Interviewer: The target is a protein dehydratase from Acidimicrobiales, possibly just one domain of it: MIELSPLIGTDIPTLTINSVDESRMKTMAALLRDPYPVHWDHEANKQIGIGNKVINQGPLNLSYIANMLIYWQGPTCIKRLKAKFLKPVFGGDTVIAGGKVLEVLDDASSLVNCDIWLSRDQQTVVSGVAEIIITRK

The starting design is an 87-residue minibinder: GEIEVDFNLKFPNLSDPEEAVKFFEEMIEEIESGSISDEKAQKAVFIMALFLGANGDENKEVIKAASRFLRVAEKKGIDLSEFYELF

Where do they meet?

Designer: The binder's first strand pairs with the target strand running from K79 to F85. Its helices cover hydrophobic target residues, including M28, L31, L32, P59 and L62, and reach the target loop around R33. All structures and binding outcomes here are computed, not measured.

Interviewer: Take Y84K. Y84, in binder helix 4, lies against target D34 and P35 and hydrogen-bonds to L32, R33 and H39.

Designer: It is predicted to be harmless. Lysine makes no lasting contact, so the tyrosine seems dispensable in this setting. The starting design remains the current lead.

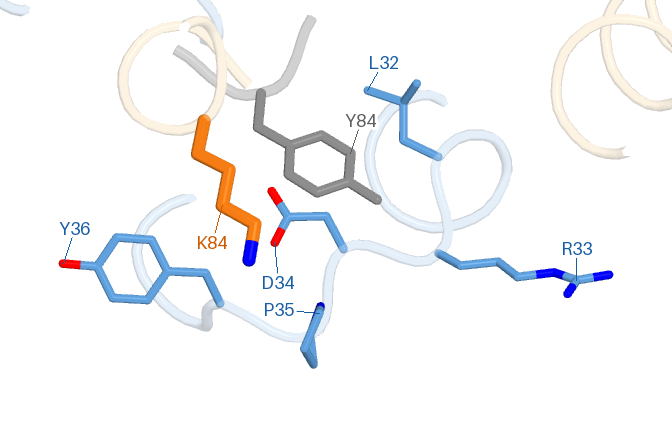
Y84K beside target L32 to Y36, with the old side chain gray, the new one orange and target residues blue. Only one of the repeated predictions is pictured each time, with dashes for its possible hydrogen bonds; the discussion ignores those that don't recur across predictions.

Interviewer: And G1N? That loop glycine has a backbone hydrogen bond to target F85.

Designer: The model sees no real difference. Asparagine keeps the bond, which needs no particular side chain.

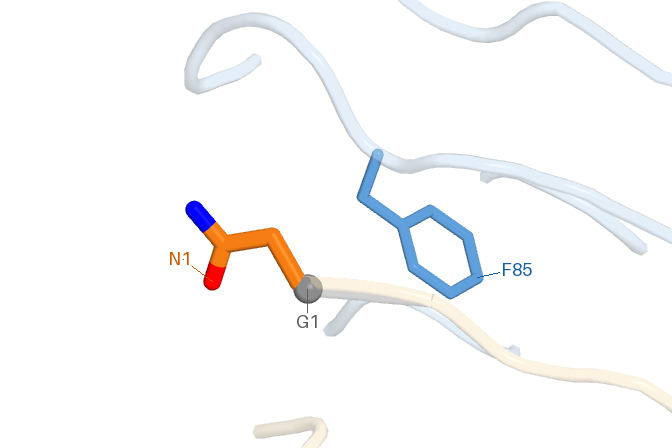
G1N beside target F85.

Interviewer: L52T+Y84W changes that tyrosine along with a helix 2 leucine touching target T27, M28 and L60.

Designer: Predicted binding holds level. T52 reaches only M28 of the target and W84 only L32, so the lost contacts appear to be expendable here.

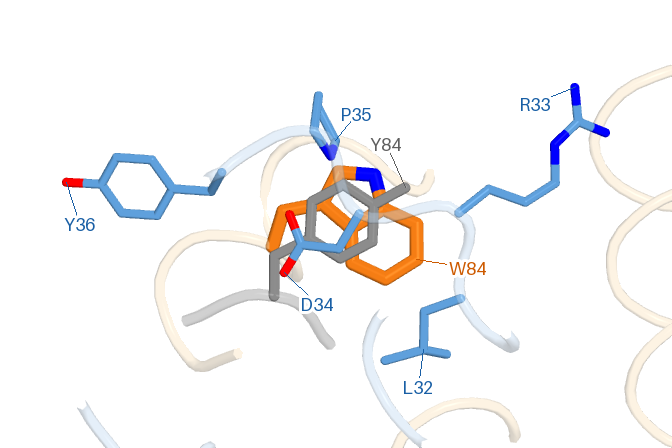
Y84W with target L32 to Y36.

Interviewer: What about V5D+A49L+L80G? V5 pairs with target L81, A49 in helix 2 meets target M28, and L80 in helix 4 meets target L32.

Designer: This mutant is less likely to bind, by the model. D5 and G80 lose contact, while L49 touches target L32 and P59. Aspartate suits strands poorly and glycine can loosen helices, but the changes can't be judged separately.

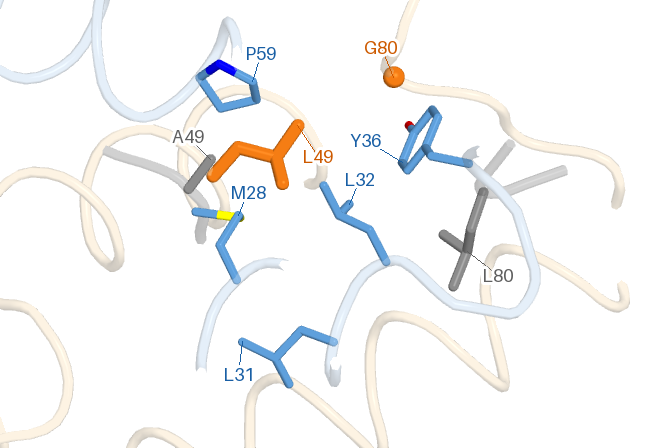
A49L and L80G near target M28, L31, L32 and P59.

Interviewer: R71G+E74D is in helix 3. R71 hydrogen-bonds to target L31's backbone and sits by the like-charged R33, with which E74 forms a salt bridge.

Designer: The pair is predicted to be harmless. Both new residues only graze target R33. Losing a repulsion may offset losing the attractions.

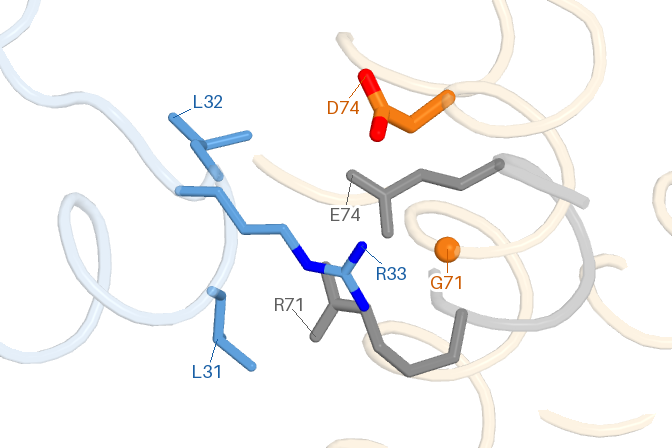
R71G and E74D by target L31, L32 and R33.

Interviewer: A54Q+R71E changes that arginine and a helix 2 alanine that skims target R24 and N67.

Designer: It is about as likely to bind as the current lead, by the model. Q54 reaches target N67 and E71 forms a salt bridge with target R33, but evidently complementary charge brings no net gain in this combination.

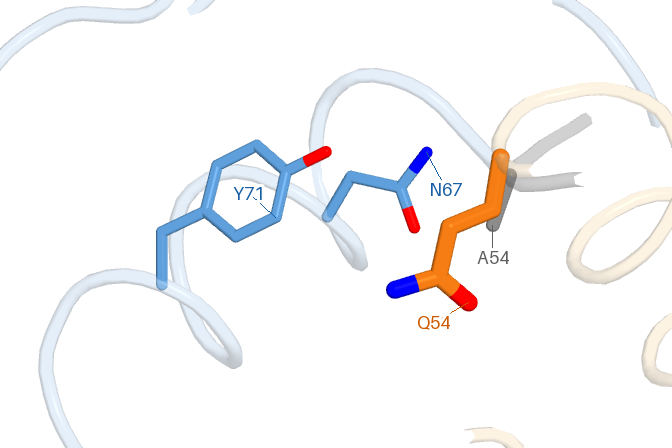
A54Q near target N67 and Y71.

Interviewer: Does F46L matter? That helix 2 ring rests on target P59 and L62.

Designer: Not to the predicted binding. Leucine keeps the P59 contact, so a smaller hydrophobic group seems adequate. The starting design is still the current lead.

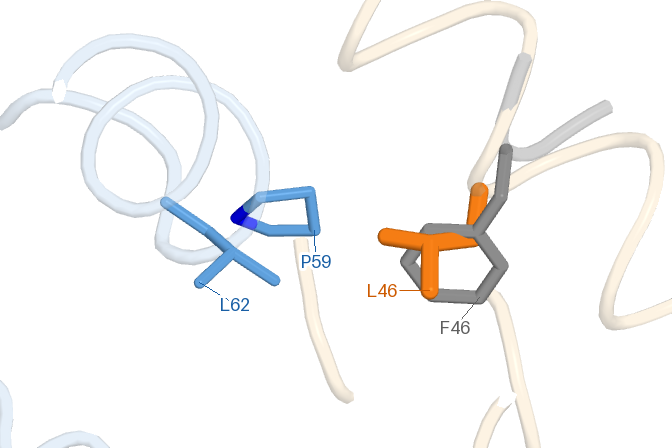
F46L against target P59 and L62.

Interviewer: L50I is a turn along the helix, where leucine touches target L62, S63 and A66.

Designer: The mutant is predicted to bind more tightly and becomes the current lead. Isoleucine touches only L62, while binder F83 gains target P59 and binder L86 gains target F85. Branching nearer the backbone may let the binder settle differently on this hydrophobic surface.

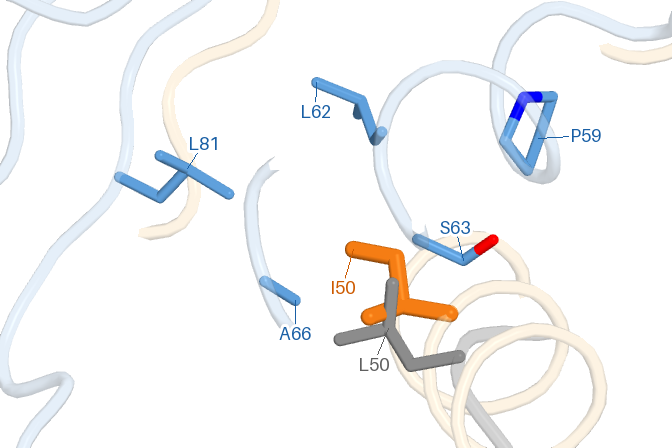
L50I with target P59, L62, S63, A66 and L81.

Interviewer: Now F87Y, in the binder's terminal loop. In the current lead, the ring touches just target P88.

Designer: That is predicted to be helpful, and it carries forward. Tyrosine keeps P88 and adds target Y36, H39, I55 and Q57. A ring with a polar tip plausibly suits this partly polar patch, though no specific hydrogen bond appears.

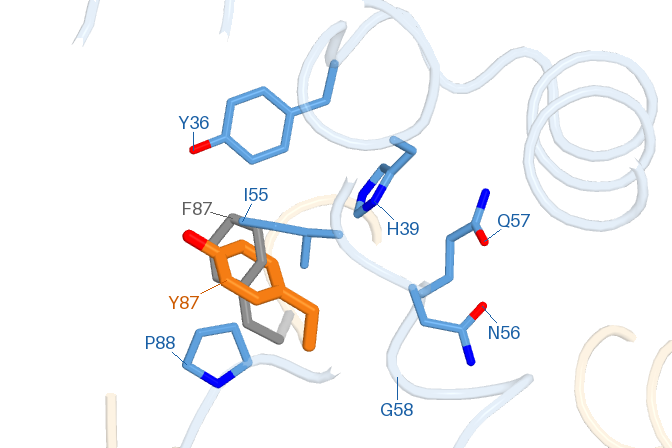
F87Y among target Y36, H39, I55, Q57 and P88.

Interviewer: How does I3A+F7I+S81K fare? I3 now only brushes target A83 to F85. F7 touches target L62 and L81, pairing with L81's backbone, and S81 in helix 4 has no regular partner.

Designer: It is more likely to bind, by the model, so all three join the current lead. A3 forms a backbone bond with target F85, I7 keeps the one with L81, and K81 stays clear of the target. Isoleucine favors strands, which may help the pairing, but the credit can't be divided.

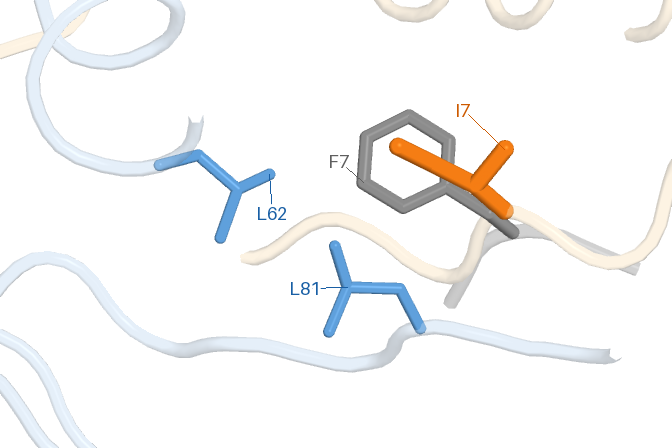
F7I beside target L62 and L81.

Interviewer: Then E4D+E85Y. In the strand, E4 has a salt bridge to target K82 and touches K84. E85, in helix 4, lies against target Y36.

Designer: Tighter binding is predicted, making this the current lead. D4 trades the salt bridge for hydrogen bonds to the backbone of target A83 and F85, and Y85 stays against Y36. Better strand pairing or contact between aromatic rings could explain it; neither is isolated.

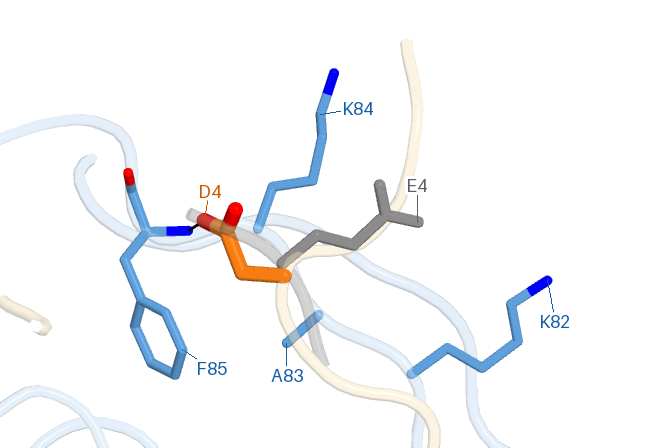
E4D along target K82 to F85.

Interviewer: What of N55Q, in helix 2? The asparagine scarcely reaches target R24.

Designer: The prediction is essentially unchanged. Glutamine finds no stable partner, as might be expected at the interface's rim.

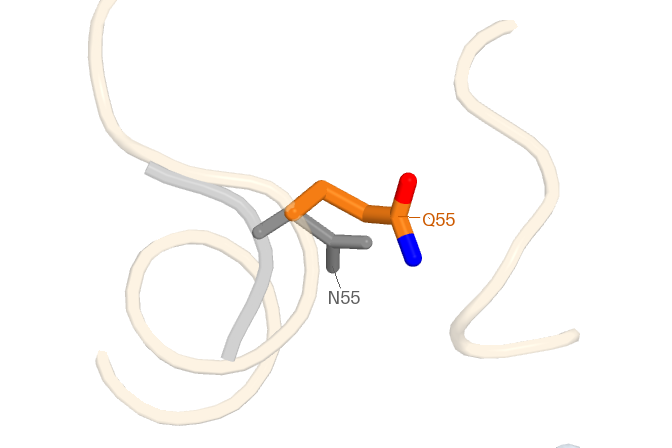
N55Q, with no target residue close enough to draw.

Interviewer: Consider V5L+M48L+Y84S. V5 now pairs with target A83 and touches F85, M48 in helix 2 covers target M28 and L31, and Y84 spans target R33 to P35 and bonds to H39.

Designer: This one is predicted to bind far more weakly. L5 keeps the backbone bond but no longer nestles against A83, and L48 retains only L31. S84 hydrogen-bonds to D34 and H39 without the ring's broad contact. Poorer packing at several places may add up.

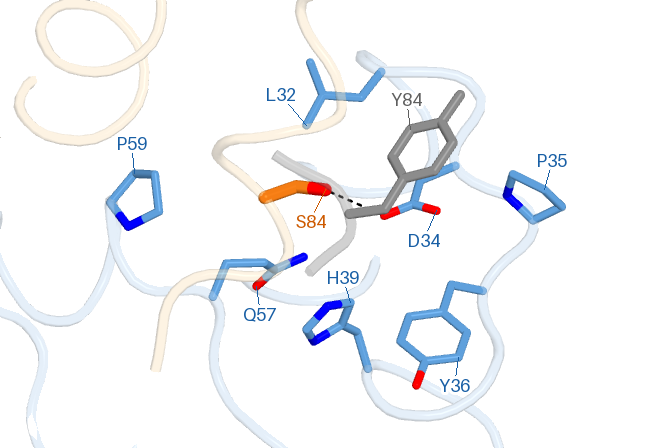
Y84S near target L32, D34, P35, Y36 and H39.

Interviewer: And K10P+S67E? K10 is in a loop with no consistent target contact, and S67 in helix 3 grazes target L31.

Designer: By the model, it is less likely to bind. The new residues touch about as little as the old, so contacts don't explain it. Proline might constrain the loop, or glutamate might dislike its hydrophobic neighbor.

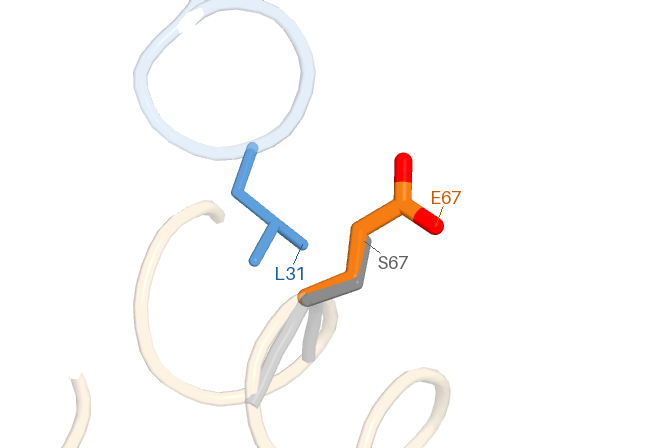
S67E near target L31.

Interviewer: K10P+L70S+Y84S combines that proline and the serine at 84 with a change to L70, which leans on target L31 from helix 3.

Designer: The combination is predicted to be harmful. P10 just reaches target K79, S70 hydrogen-bonds to target L31's backbone and touches R33, and S84 bonds to target H39 and G58. These polar contacts may not repay the lost hydrophobic surface, though proline could also contribute.

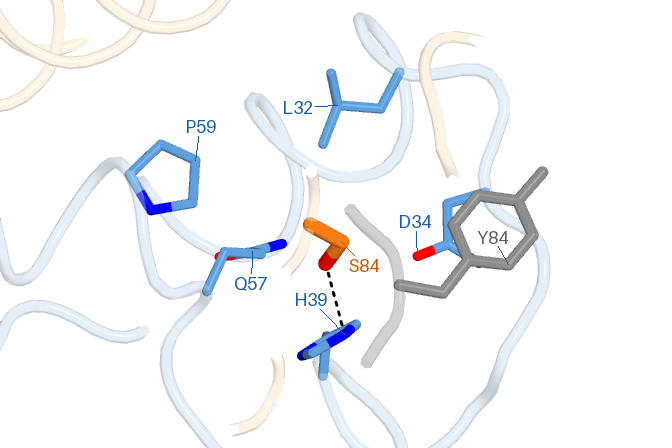
Y84S by target L32, D34, H39, Q57 and P59, with the old binder laid onto the new pose.

Interviewer: What happens with F51A? That helix 2 residue has no persistent contact with the target.

Designer: Predicted binding weakens. Alanine doesn't touch the target either, but binder F46 loses target F85 and binder M48 loses target M28. The ring probably supports the binder's own fold, positioning its neighbors.

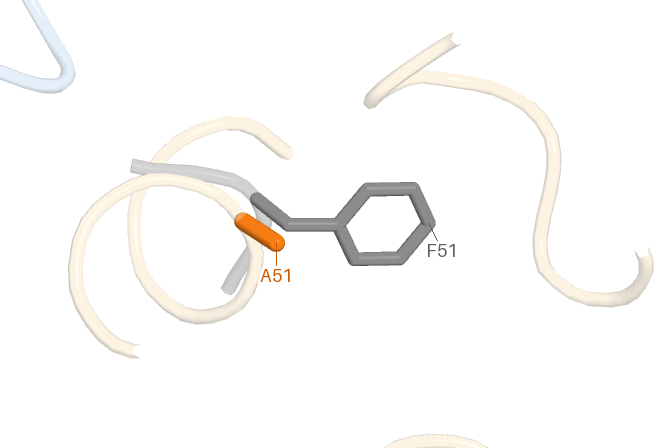
F51A, with no target residue near enough to show.

Interviewer: How about A54L? The alanine now skirts target R24, S63, N67 and I70.

Designer: It is predicted to be harmless and isn't carried forward. Leucine reaches target N67, as glutamine does. There seems to be room for a larger side chain, but little reward.

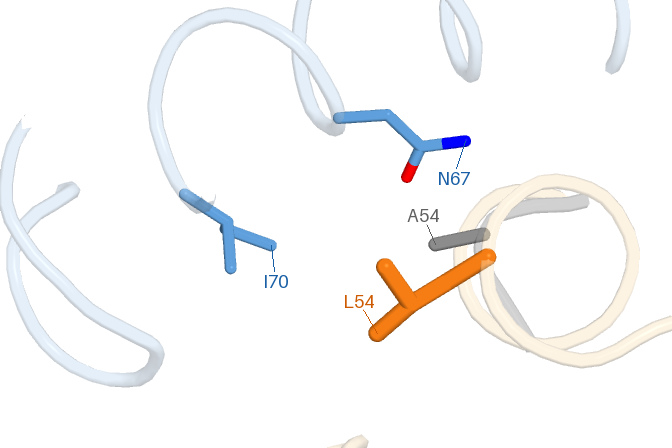
A54L near target N67 and I70.

Interviewer: In L14A+L52V, loop residue L14 touches target I70 and has a backbone bond to P75, while L52 now only brushes target R24, M28 and L31.

Designer: The mutant is much less likely to bind, by the model. A14 keeps only a faint touch on P75, V52 meets M28, and binder D4 loses its bonds to the target strand. L14 may anchor the loop, but its contacts also vanish with the harmless A54L, so its role inside the binder, or valine's poor fit to a helix, could matter too.

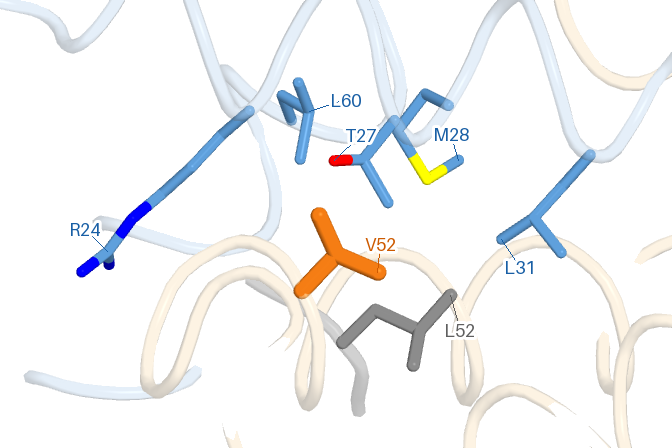
L52V near target R24, T27, M28, L31 and L60.

Interviewer: And M48L+Y84S with V5 left alone? Again, M48 covers target M28 and L31, and Y84 lies along the target's R33 loop.

Designer: It is predicted to bind more weakly, though the drop is smaller than with V5L included. L48 loses contact, and S84 only hydrogen-bonds to target D34. The comparison suggests that V5L does harm of its own in this background. Since Y84K is harmless in the starting design, I can't pin the rest on losing the tyrosine.

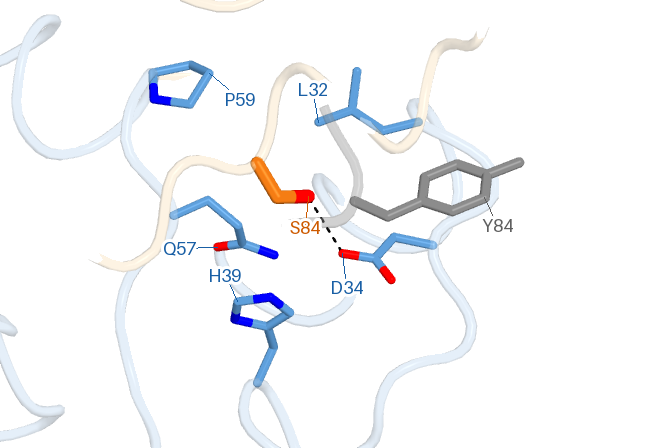
Y84S with target L32, D34, H39, Q57 and P59, the old binder overlaid on the new pose.

Interviewer: Which design comes out best overall?

Designer: The one carrying I3A+E4D+F7I+L50I+S81K+E85Y+F87Y. By the model it is far more likely to bind than the start, and its interface is confidently predicted. Its sequence is: GEADVDINLKFPNLSDPEEAVKFFEEMIEEIESGSISDEKAQKAVFIMAIFLGANGDENKEVIKAASRFLRVAEKKGIDLKEFYYLY

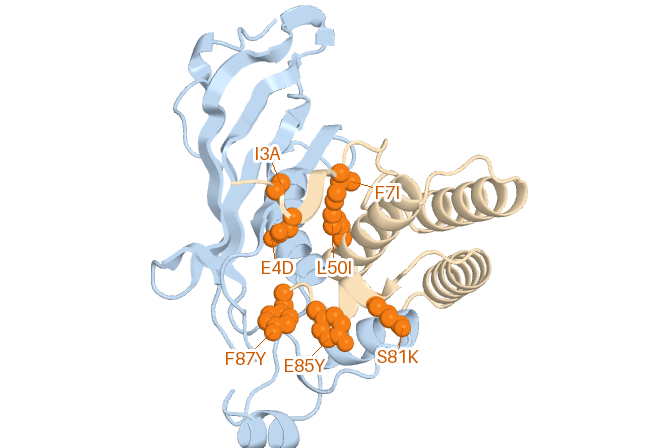
The final complex, target pale blue and binder pale orange, with side chains that differ from the start as orange spheres.

Interviewer: So what does this target want from a binder?

Designer: The predictions favor a strand whose backbone pairs with target L81 and A83, here through binder D4, V5 and I7, with valine preferred to leucine at 5. They favor hydrophobic cover for target M28, L31, L32, P59 and L62, supplied by binder F46, M48, A49, I50, L70 and F83. Isoleucine does better than leucine at 50, and tyrosine better than phenylalanine at 87, beside target I55 and P88. Binder Y84 and Y85 line the target loop from R33 to Y36, and L14 meets target I70, though their individual worth is unresolved.

Binder positions 1, 54 and 55 look tolerant, and rearranging charges near target R33 brings no predicted gain. The predictions argue against trimming binder F51, even though it doesn't touch the target. Less certainly, because these changes come in groups, they discourage proline at 10, aspartate at 5, M48L+Y84S, and swapping the binder's leucines at 14, 70 and 80 for small residues.